The target is Endoribonuclease L-PSP.

Target sequence: MERTAVNPWDWSIKLGYNQAETIGGTTRQVVCAGQTAMDEEGNPQHPGDMRAQISLALDNLEAVLKAAEMDLSNVIKLGVYATDVDEALKNFDLMGMRFGQHQVAPPMTLLGVTRLAIPGLLFEIEATAAA

Starting binder sequence: GELEELAEEFEEEMEEFIERVAEKAEEAGVPDAEEWVRVAVGMAEFSFYAKLYGELNKIPDLSEEEKVEIAEEHMEEIEEEMEKFEEKVEKAAQ

Co-folded model of the target and the binder:
């Protein structure tokens, strides 16, 4: 799989991200549902705790990717949704560590939302992955 | 360990940066100053940890001292970018 940064302007590079990546040399994709701080039985966890919810949502994303025989290094696009963007950003070291350990920084959209679908959830992450 | 302590110092430094620069931007009448500065810092922290752990994973058997040295190098790069960001805010405050 080849990744090539695409930047018609350079202002986002200073903020640590590329405007796009071209992806080539892939044979299959995994399109993930959004992952949140749900346990294996579908019960929301860590109410009021953004950091713990981010950590569990990332664990769940990795579990889904593993079941599809991929890992975070295969992620080509992220959608990130938070009920409080500032609290999510305050904890983005977790995101940096997880994706950095897999040597990727996929293009990402981060949005604040009024609420997530399931009460008590603060953070949701959806990924598209390829191999 | 020493790397974790360094990261905690970096996080404290970034929080102080947010307070200082957001105050300057607010005085200049920039709307939502803290939110703007927190986005810049949040992305800087993401970039720092992504680069750090990307390098640590490529190099086997690093000592704690070697890990700290790598982290300090990346901290210097981020601090330079944050200083440029602060200068832009001060210039806009005219």
């Amino acid at each position: 799989m080849e990744r090539t940064a695409v930047n018609p302007w350079d202002w986002s590079i200073k903020l640590g991200y590329n405007q796009a990546e071209t992806i080539g040399g892939t044979t299959r994709q995994v399109v993930c549902a959004g992952q949140t701080a749900m346990d294996e039985e579908g019960n929301p966890q860590h109410p009021g705790d953004m950091r713990a919810q981010i950590s569990l949502a990332l664990d769940n994303l990795e579990a889904v990717l593993k079941a599809a025989e991929m890992d975070l290094s295969n992620v080509i696009k992220l959608g990130v949704y938070a009920t409080d963007v500032d609290e999510a950003l305050k904890n983005f070291d977790l995101m940096g560590m997880r994706f950095g350990q897999h040597q990727v920084a996929p293009p990402m959209t981060l949005l604040g939302v009024t609420r997530l679908a399931i009460p008590g959830l603060l953070f949701e992450i959806e990924a598209t992955a390829a191999a | 360990g020493e790397l974790e302590e360094l990261a905690e110092e970096f996080e404290e430094e970034m929080e102080e940066f947010i307070e200082r620069v957001a105050e300057k931007a607010e005085e200049a009448g920039v709307p939502d100053a803290e939110e703007w500065v927190r986005v810049a810092v949040g992305m800087a922290e993401f970039s720092f940890y992504a680069k750090l752990y990307g390098e640590l994973n490529k190099i086997p058997d690093l000592s704690e001292e070697e890990k700290v040295e790598i982290a300090e190098e990346h901290m210097e790069e981020i601090e330079e970018e944050m200083e440029k960001f602060e200068e832009k805010v001060e210039k806009a405050a005219q």

All structures and outcomes below are predictions from a structural model and have not been verified by measurement.

## Mutant 1: E35N/F46Y/S47V

On the binder's second helix, Glu35 lies near the target's like-charged Asp86, Phe46 packs against target Phe92, Met95 and Gly96, and Ser47 grazes target Gly16. The E35N/F46Y/S47V mutant is predicted to bind worse than its parent, the starting design. Asn35 hydrogen-bonds to target Asp86 and Lys90, Tyr46 hydrogen-bonds to the Gly16 backbone, and Val47 meets Leu15. These apparently favorable contacts leave the decline unexplained, and the parent stays.

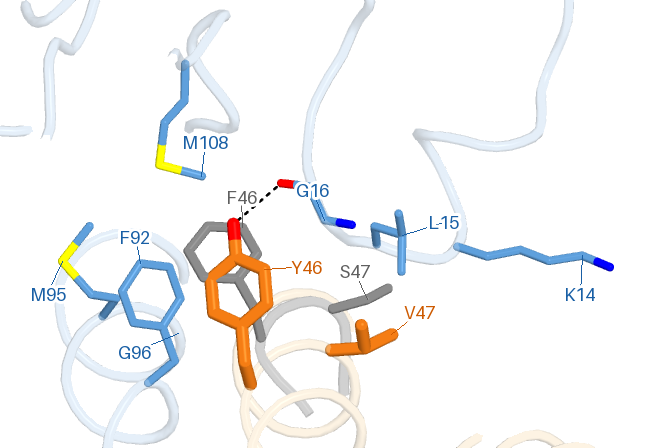
F46Y/S47V near target Leu15, Gly16 and Phe92, with old side chains gray, new ones orange and target residues blue. Throughout, dashed lines are the polar contacts of just the one model drawn; the text counts only contacts that most of the models share.

## Mutant 2: A50H/Y53N/N57L

Further along that helix, binder Ala50 sits against target Gly96, Tyr53 covers Met97 and Gln101, and Asn57 hydrogen-bonds to the Gln101 backbone. Here, predicted binding deteriorates sharply. No reliable bound arrangement emerges. Losing an aromatic ring and a hydrogen-bonding amide could both be costly, but the swaps cannot be judged separately.

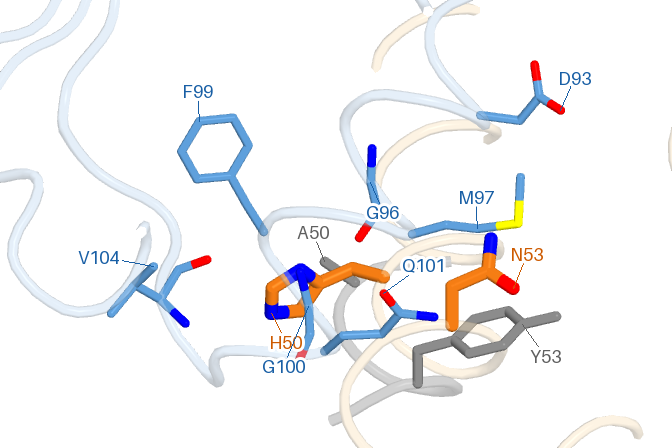
A50H/Y53N overlaid on the parent's pose, near target Gly96, Met97 and Gln101.

## Mutant 3: S47V

Binder Ser47 only brushes target Gly16. With S47V alone, the binder is expected to bind far less avidly. The model cannot place it with confidence, so no contacts account for the loss.

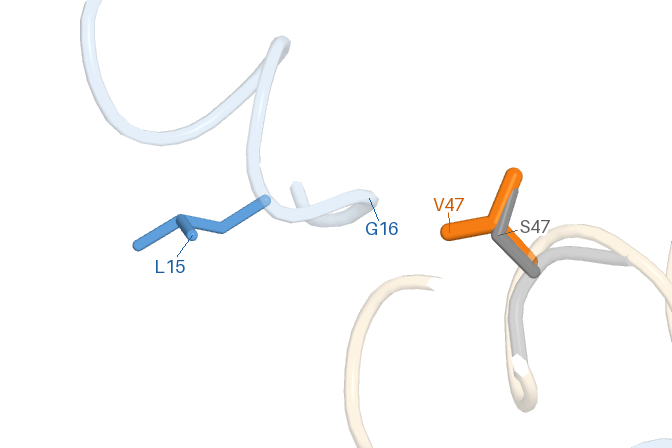
S47V overlaid on the parent's pose, near target Leu15 and Gly16.

## Mutant 4: E35N

Binder Glu35 holds its negative charge close to target Asp86. The E35N mutant binds much worse, according to the model. Its placement is uncertain, and removing a likely repulsion is evidently not enough in this parent.

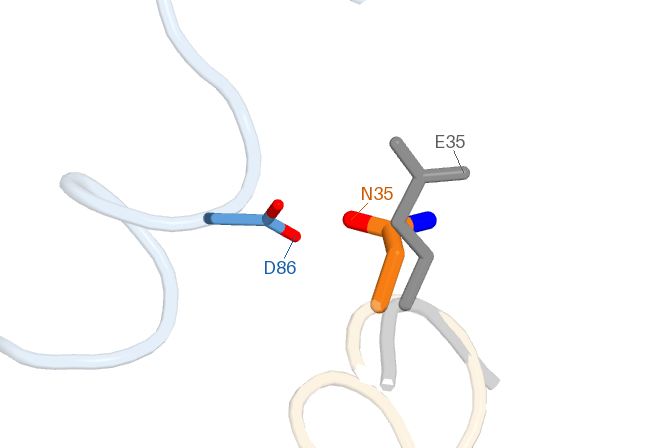
E35N overlaid on the parent's pose, near target Asp86.

## Mutant 5: E45L/F46Y/S47V

Binder Glu45 skims target Leu89 and Lys90, Phe46 rests on Phe92, Met95 and Gly96, and Ser47 just reaches Gly16. For this combination, computed binding falls steeply. There is no dependable complex to interpret, and the starting design remains the parent.

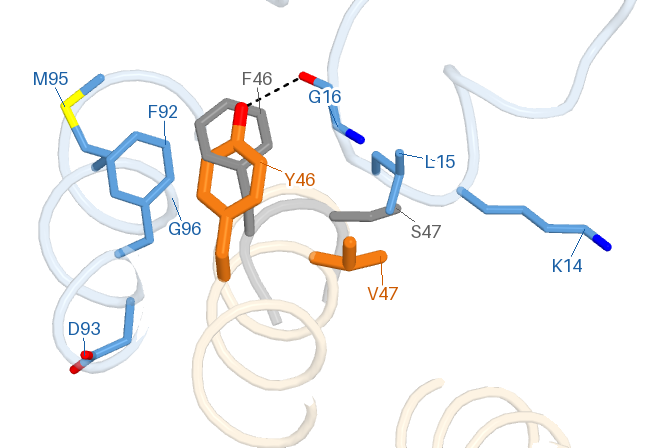
F46Y/S47V near target Leu15, Gly16, Phe92 and Met95.

## Mutant 6: S47V/A50L/K58S

Binder Ser47 grazes target Gly16, Ala50 meets Gly96 through packing and a backbone hydrogen bond, and Lys58 leans on Gln103. With S47V/A50L/K58S, the binder is predicted to bind more avidly. Val47 packs against target Leu15, Leu50 reaches Phe99, and Ser58 largely lets go of Gln103, while binder Tyr53 adds contact with target Gly100. Greater nonpolar coverage plausibly helps, although no single swap can take the credit and S47V fares poorly alone. This mutant becomes the parent.

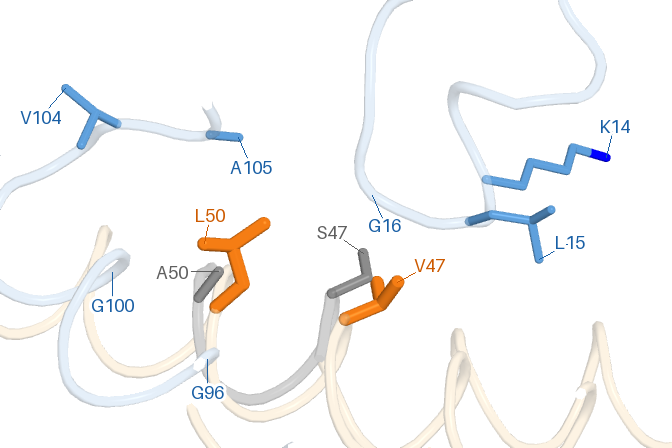
S47V/A50L near target Leu15, Gly16, Gly96 and Ala105.

## Mutant 7: V39A/N57P

Binder Val39 packs against target Leu89, and Asn57 sits against Gln101. The V39A/N57P mutant is modelled as binding far worse. No trustworthy pose results. Alanine may leave Leu89 poorly covered, and proline may distort the binder's helix.

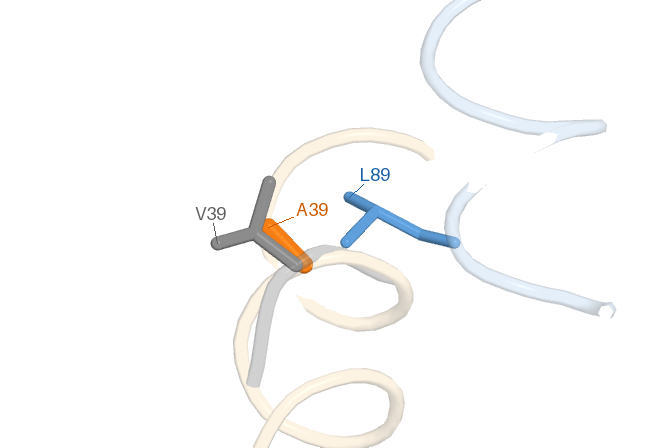
V39A overlaid on the parent's pose, near target Leu89.

## Mutant 8: K84E

Lys84, on the binder's third helix, has no persistent contact with the target. After the charge reversal, predicted binding holds about steady. Glu84 forms a salt bridge with target Lys14, perhaps worth little because water competes for both charges. The swap is not kept.

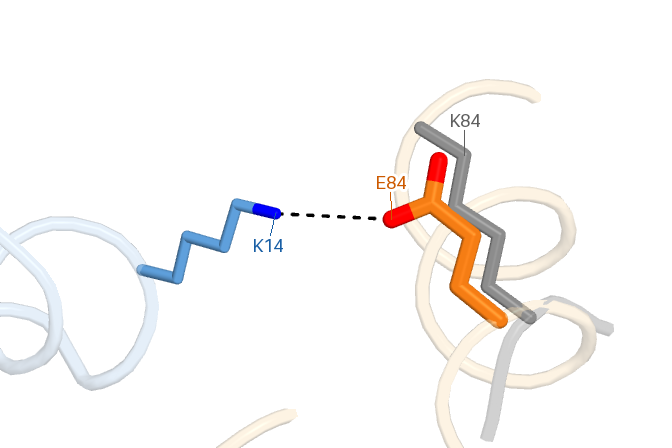
K84E near target Lys14.

## Mutant 9: E15Q

Glu15, on the binder's first helix, makes no lasting target contact. With E15Q, the binder is expected to bind much as before. Gln15 also stays clear of the target, which probably explains the indifference, although binder Arg38 now lies near the like-charged target Lys90. The parent is unchanged.

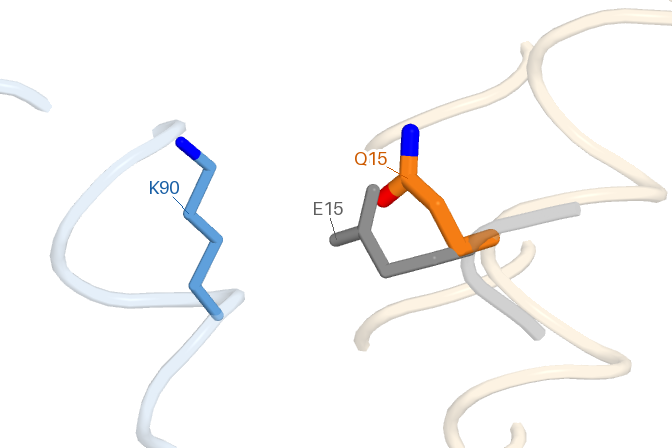
E15Q shown with target Lys90.

## Mutant 10: L50F

Binder Leu50 packs against target Phe99. The L50F mutant is predicted to bind worse. Phe50 touches target Gly96, Phe99, Gly100, Gln103, Val104 and Ala105, but binder Tyr53 loses its contact with Gly100. The rigid ring may be too bulky for the helix to settle as before, so leucine stays.

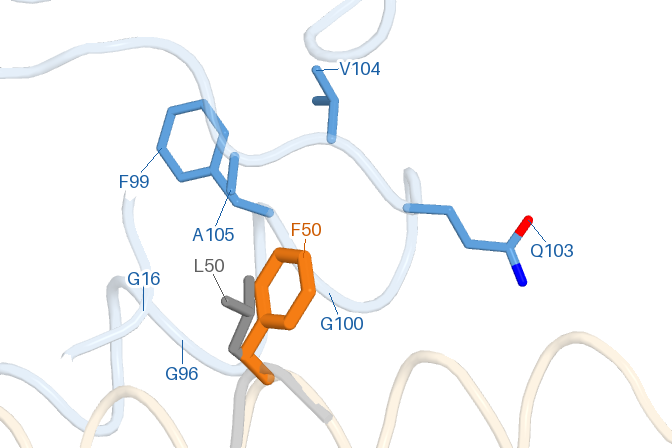
L50F among target Gly96, Phe99, Gly100, Val104 and Ala105.

## Mutant 11: G42E/S58D

Binder Gly42 lies just within reach of target Leu89 and Phe92, and Ser58 makes glancing contact with Gln103. With both made acidic, computed binding deteriorates greatly. The model finds no convincing complex. Glu42 may force bulk and charge into a tight, nonpolar spot, though Asp58 could also contribute.

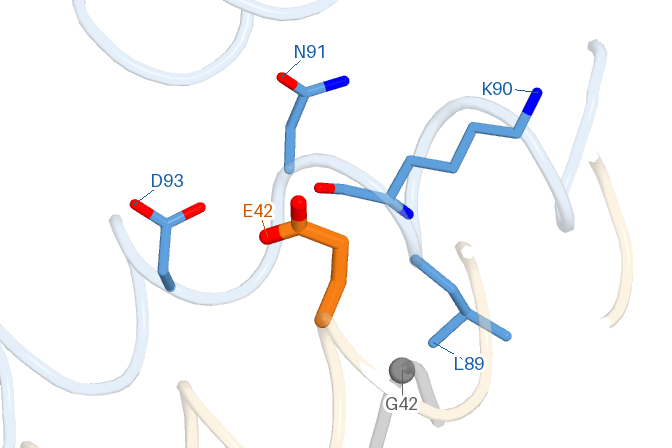
G42E near target Leu89, Lys90 and Asp93.

## Mutant 12: M14Q/F46Y

Met14, on the binder's first helix, has no steady target contact, while Phe46 lies against target Gly16, Phe92, Met95 and Gly96. With M14Q/F46Y, the binder is expected to bind more avidly. Gln14 remains out of contact and Tyr46 keeps the same partners. Elsewhere, binder Glu35 gains a salt bridge with target Lys90 while nearing Glu87, and binder Glu11 is no longer close to target Asp93. The benefit may be indirect and cannot be assigned to either swap. Both pass into the new parent.

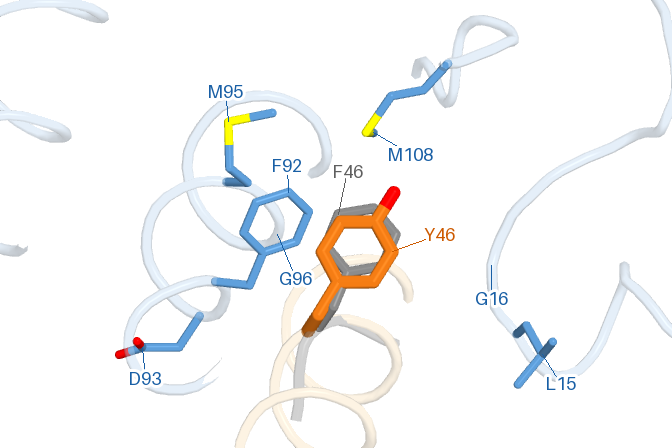
F46Y near target Gly16, Phe92, Met95 and Gly96.

## Mutant 13: R38K

Binder Arg38 packs against target Lys90. The R38K mutant binds worse in the prediction. Lys38 keeps that contact, but binder Glu35 no longer packs against Lys90. Since the charge is unchanged, arginine's longer, flat-ended side chain may be what supports this cluster, and it is retained.

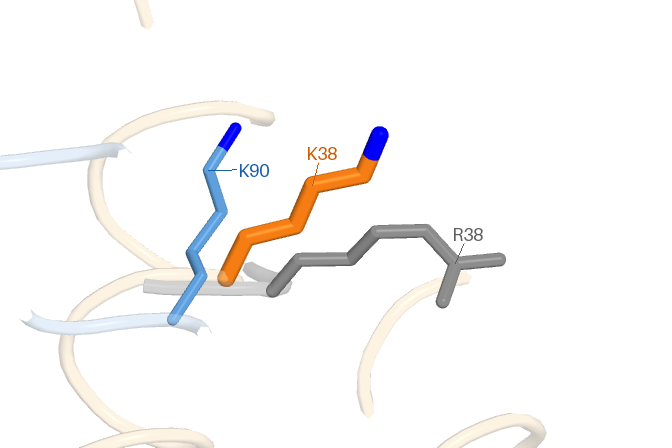
R38K beside target Lys90.

## Mutant 14: E45L

Binder Glu45 now sits close to target Asp93, another acid. For E45L, predicted binding improves. Leu45 rests against Asp93, probably replacing repulsion with modest packing. The swap, earlier part of an unfavorable triple mutant, is carried forward.

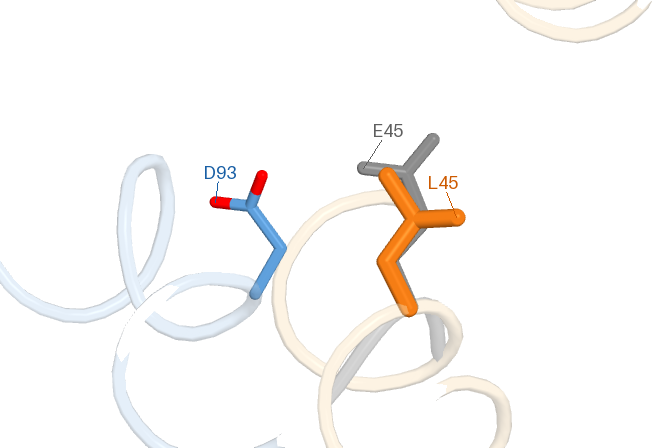
E45L beside target Asp93.

## Mutant 15: E35N

Binder Glu35 forms a salt bridge with target Lys90 but also lies near the acidic Asp86 and Glu87. With E35N, this parent is predicted to bind more avidly. Asn35 hydrogen-bonds to both Asp86 and Lys90, and a neutral amide plausibly suits this patch of mixed charges. The same swap is strongly unfavorable in the starting design, so its value seems to depend on the rest of the interface. This mutant becomes the parent.

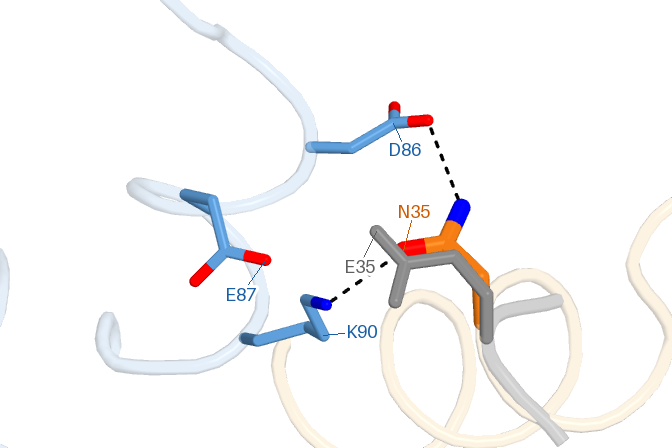
E35N near target Asp86, Glu87 and Lys90.

## Mutant 16: L45F

In this parent, binder Leu45 touches target Asp93 only lightly. The L45F mutant is computed to bind worse. Phe45 makes the same faint contact, so the ring appears to add nothing, though the contacts do not explain the decline. Leucine stays.

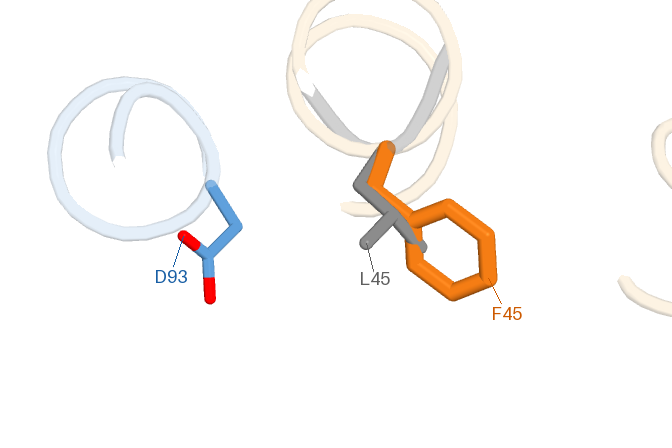
L45F beside target Asp93.

## What the predictions favor

The best design is mutant 15, which carries M14Q/E35N/E45L/F46Y/S47V/A50L/K58S. It is predicted to bind far better than the starting design, with a confidently modelled interface.

Final binder sequence: GELEELAEEFEEEQEEFIERVAEKAEEAGVPDAENWVRVAVGMALYVFYLKLYGELNSIPDLSEEEKVEIAEEHMEEIEEEMEKFEEKVEKAAQ

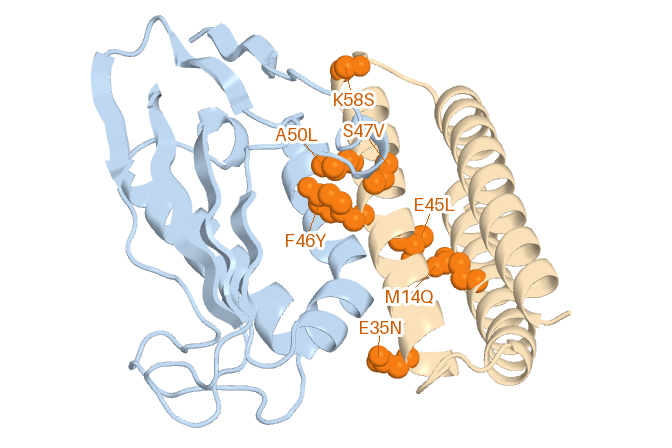
The final complex, with the target pale blue, the binder pale orange and side chains that differ from the start as orange spheres.

The predictions favor a single helix carrying the interface with a largely nonpolar face. Binder Val39 and Met43 cover target Leu89, and Val47 meets Leu15. An aromatic ring at binder position 46 lies over target Gly16, Phe92, Met95 and Gly96, while leucine at 50 reaches Phe99 and Ala105. Binder Tyr49 and Tyr53 cover target Met97, and Gly54 and Asn57 supply hydrogen bonds involving the backbone at target Gly100 and Gln103.

Near the target's acids, the model prefers neutral binder side chains once the core is in place: asparagine at 35 by Asp86 and leucine at 45 by Asp93. Arginine is favored over lysine at binder position 38. Phenylalanine at 45 or 50 is best avoided, and an added salt bridge to target Lys14 brings no clear predicted gain. Combinations that introduce an acid at 42, shrink Val39 or Tyr53, or replace Asn57 are also disfavored, although those swaps are never tested alone.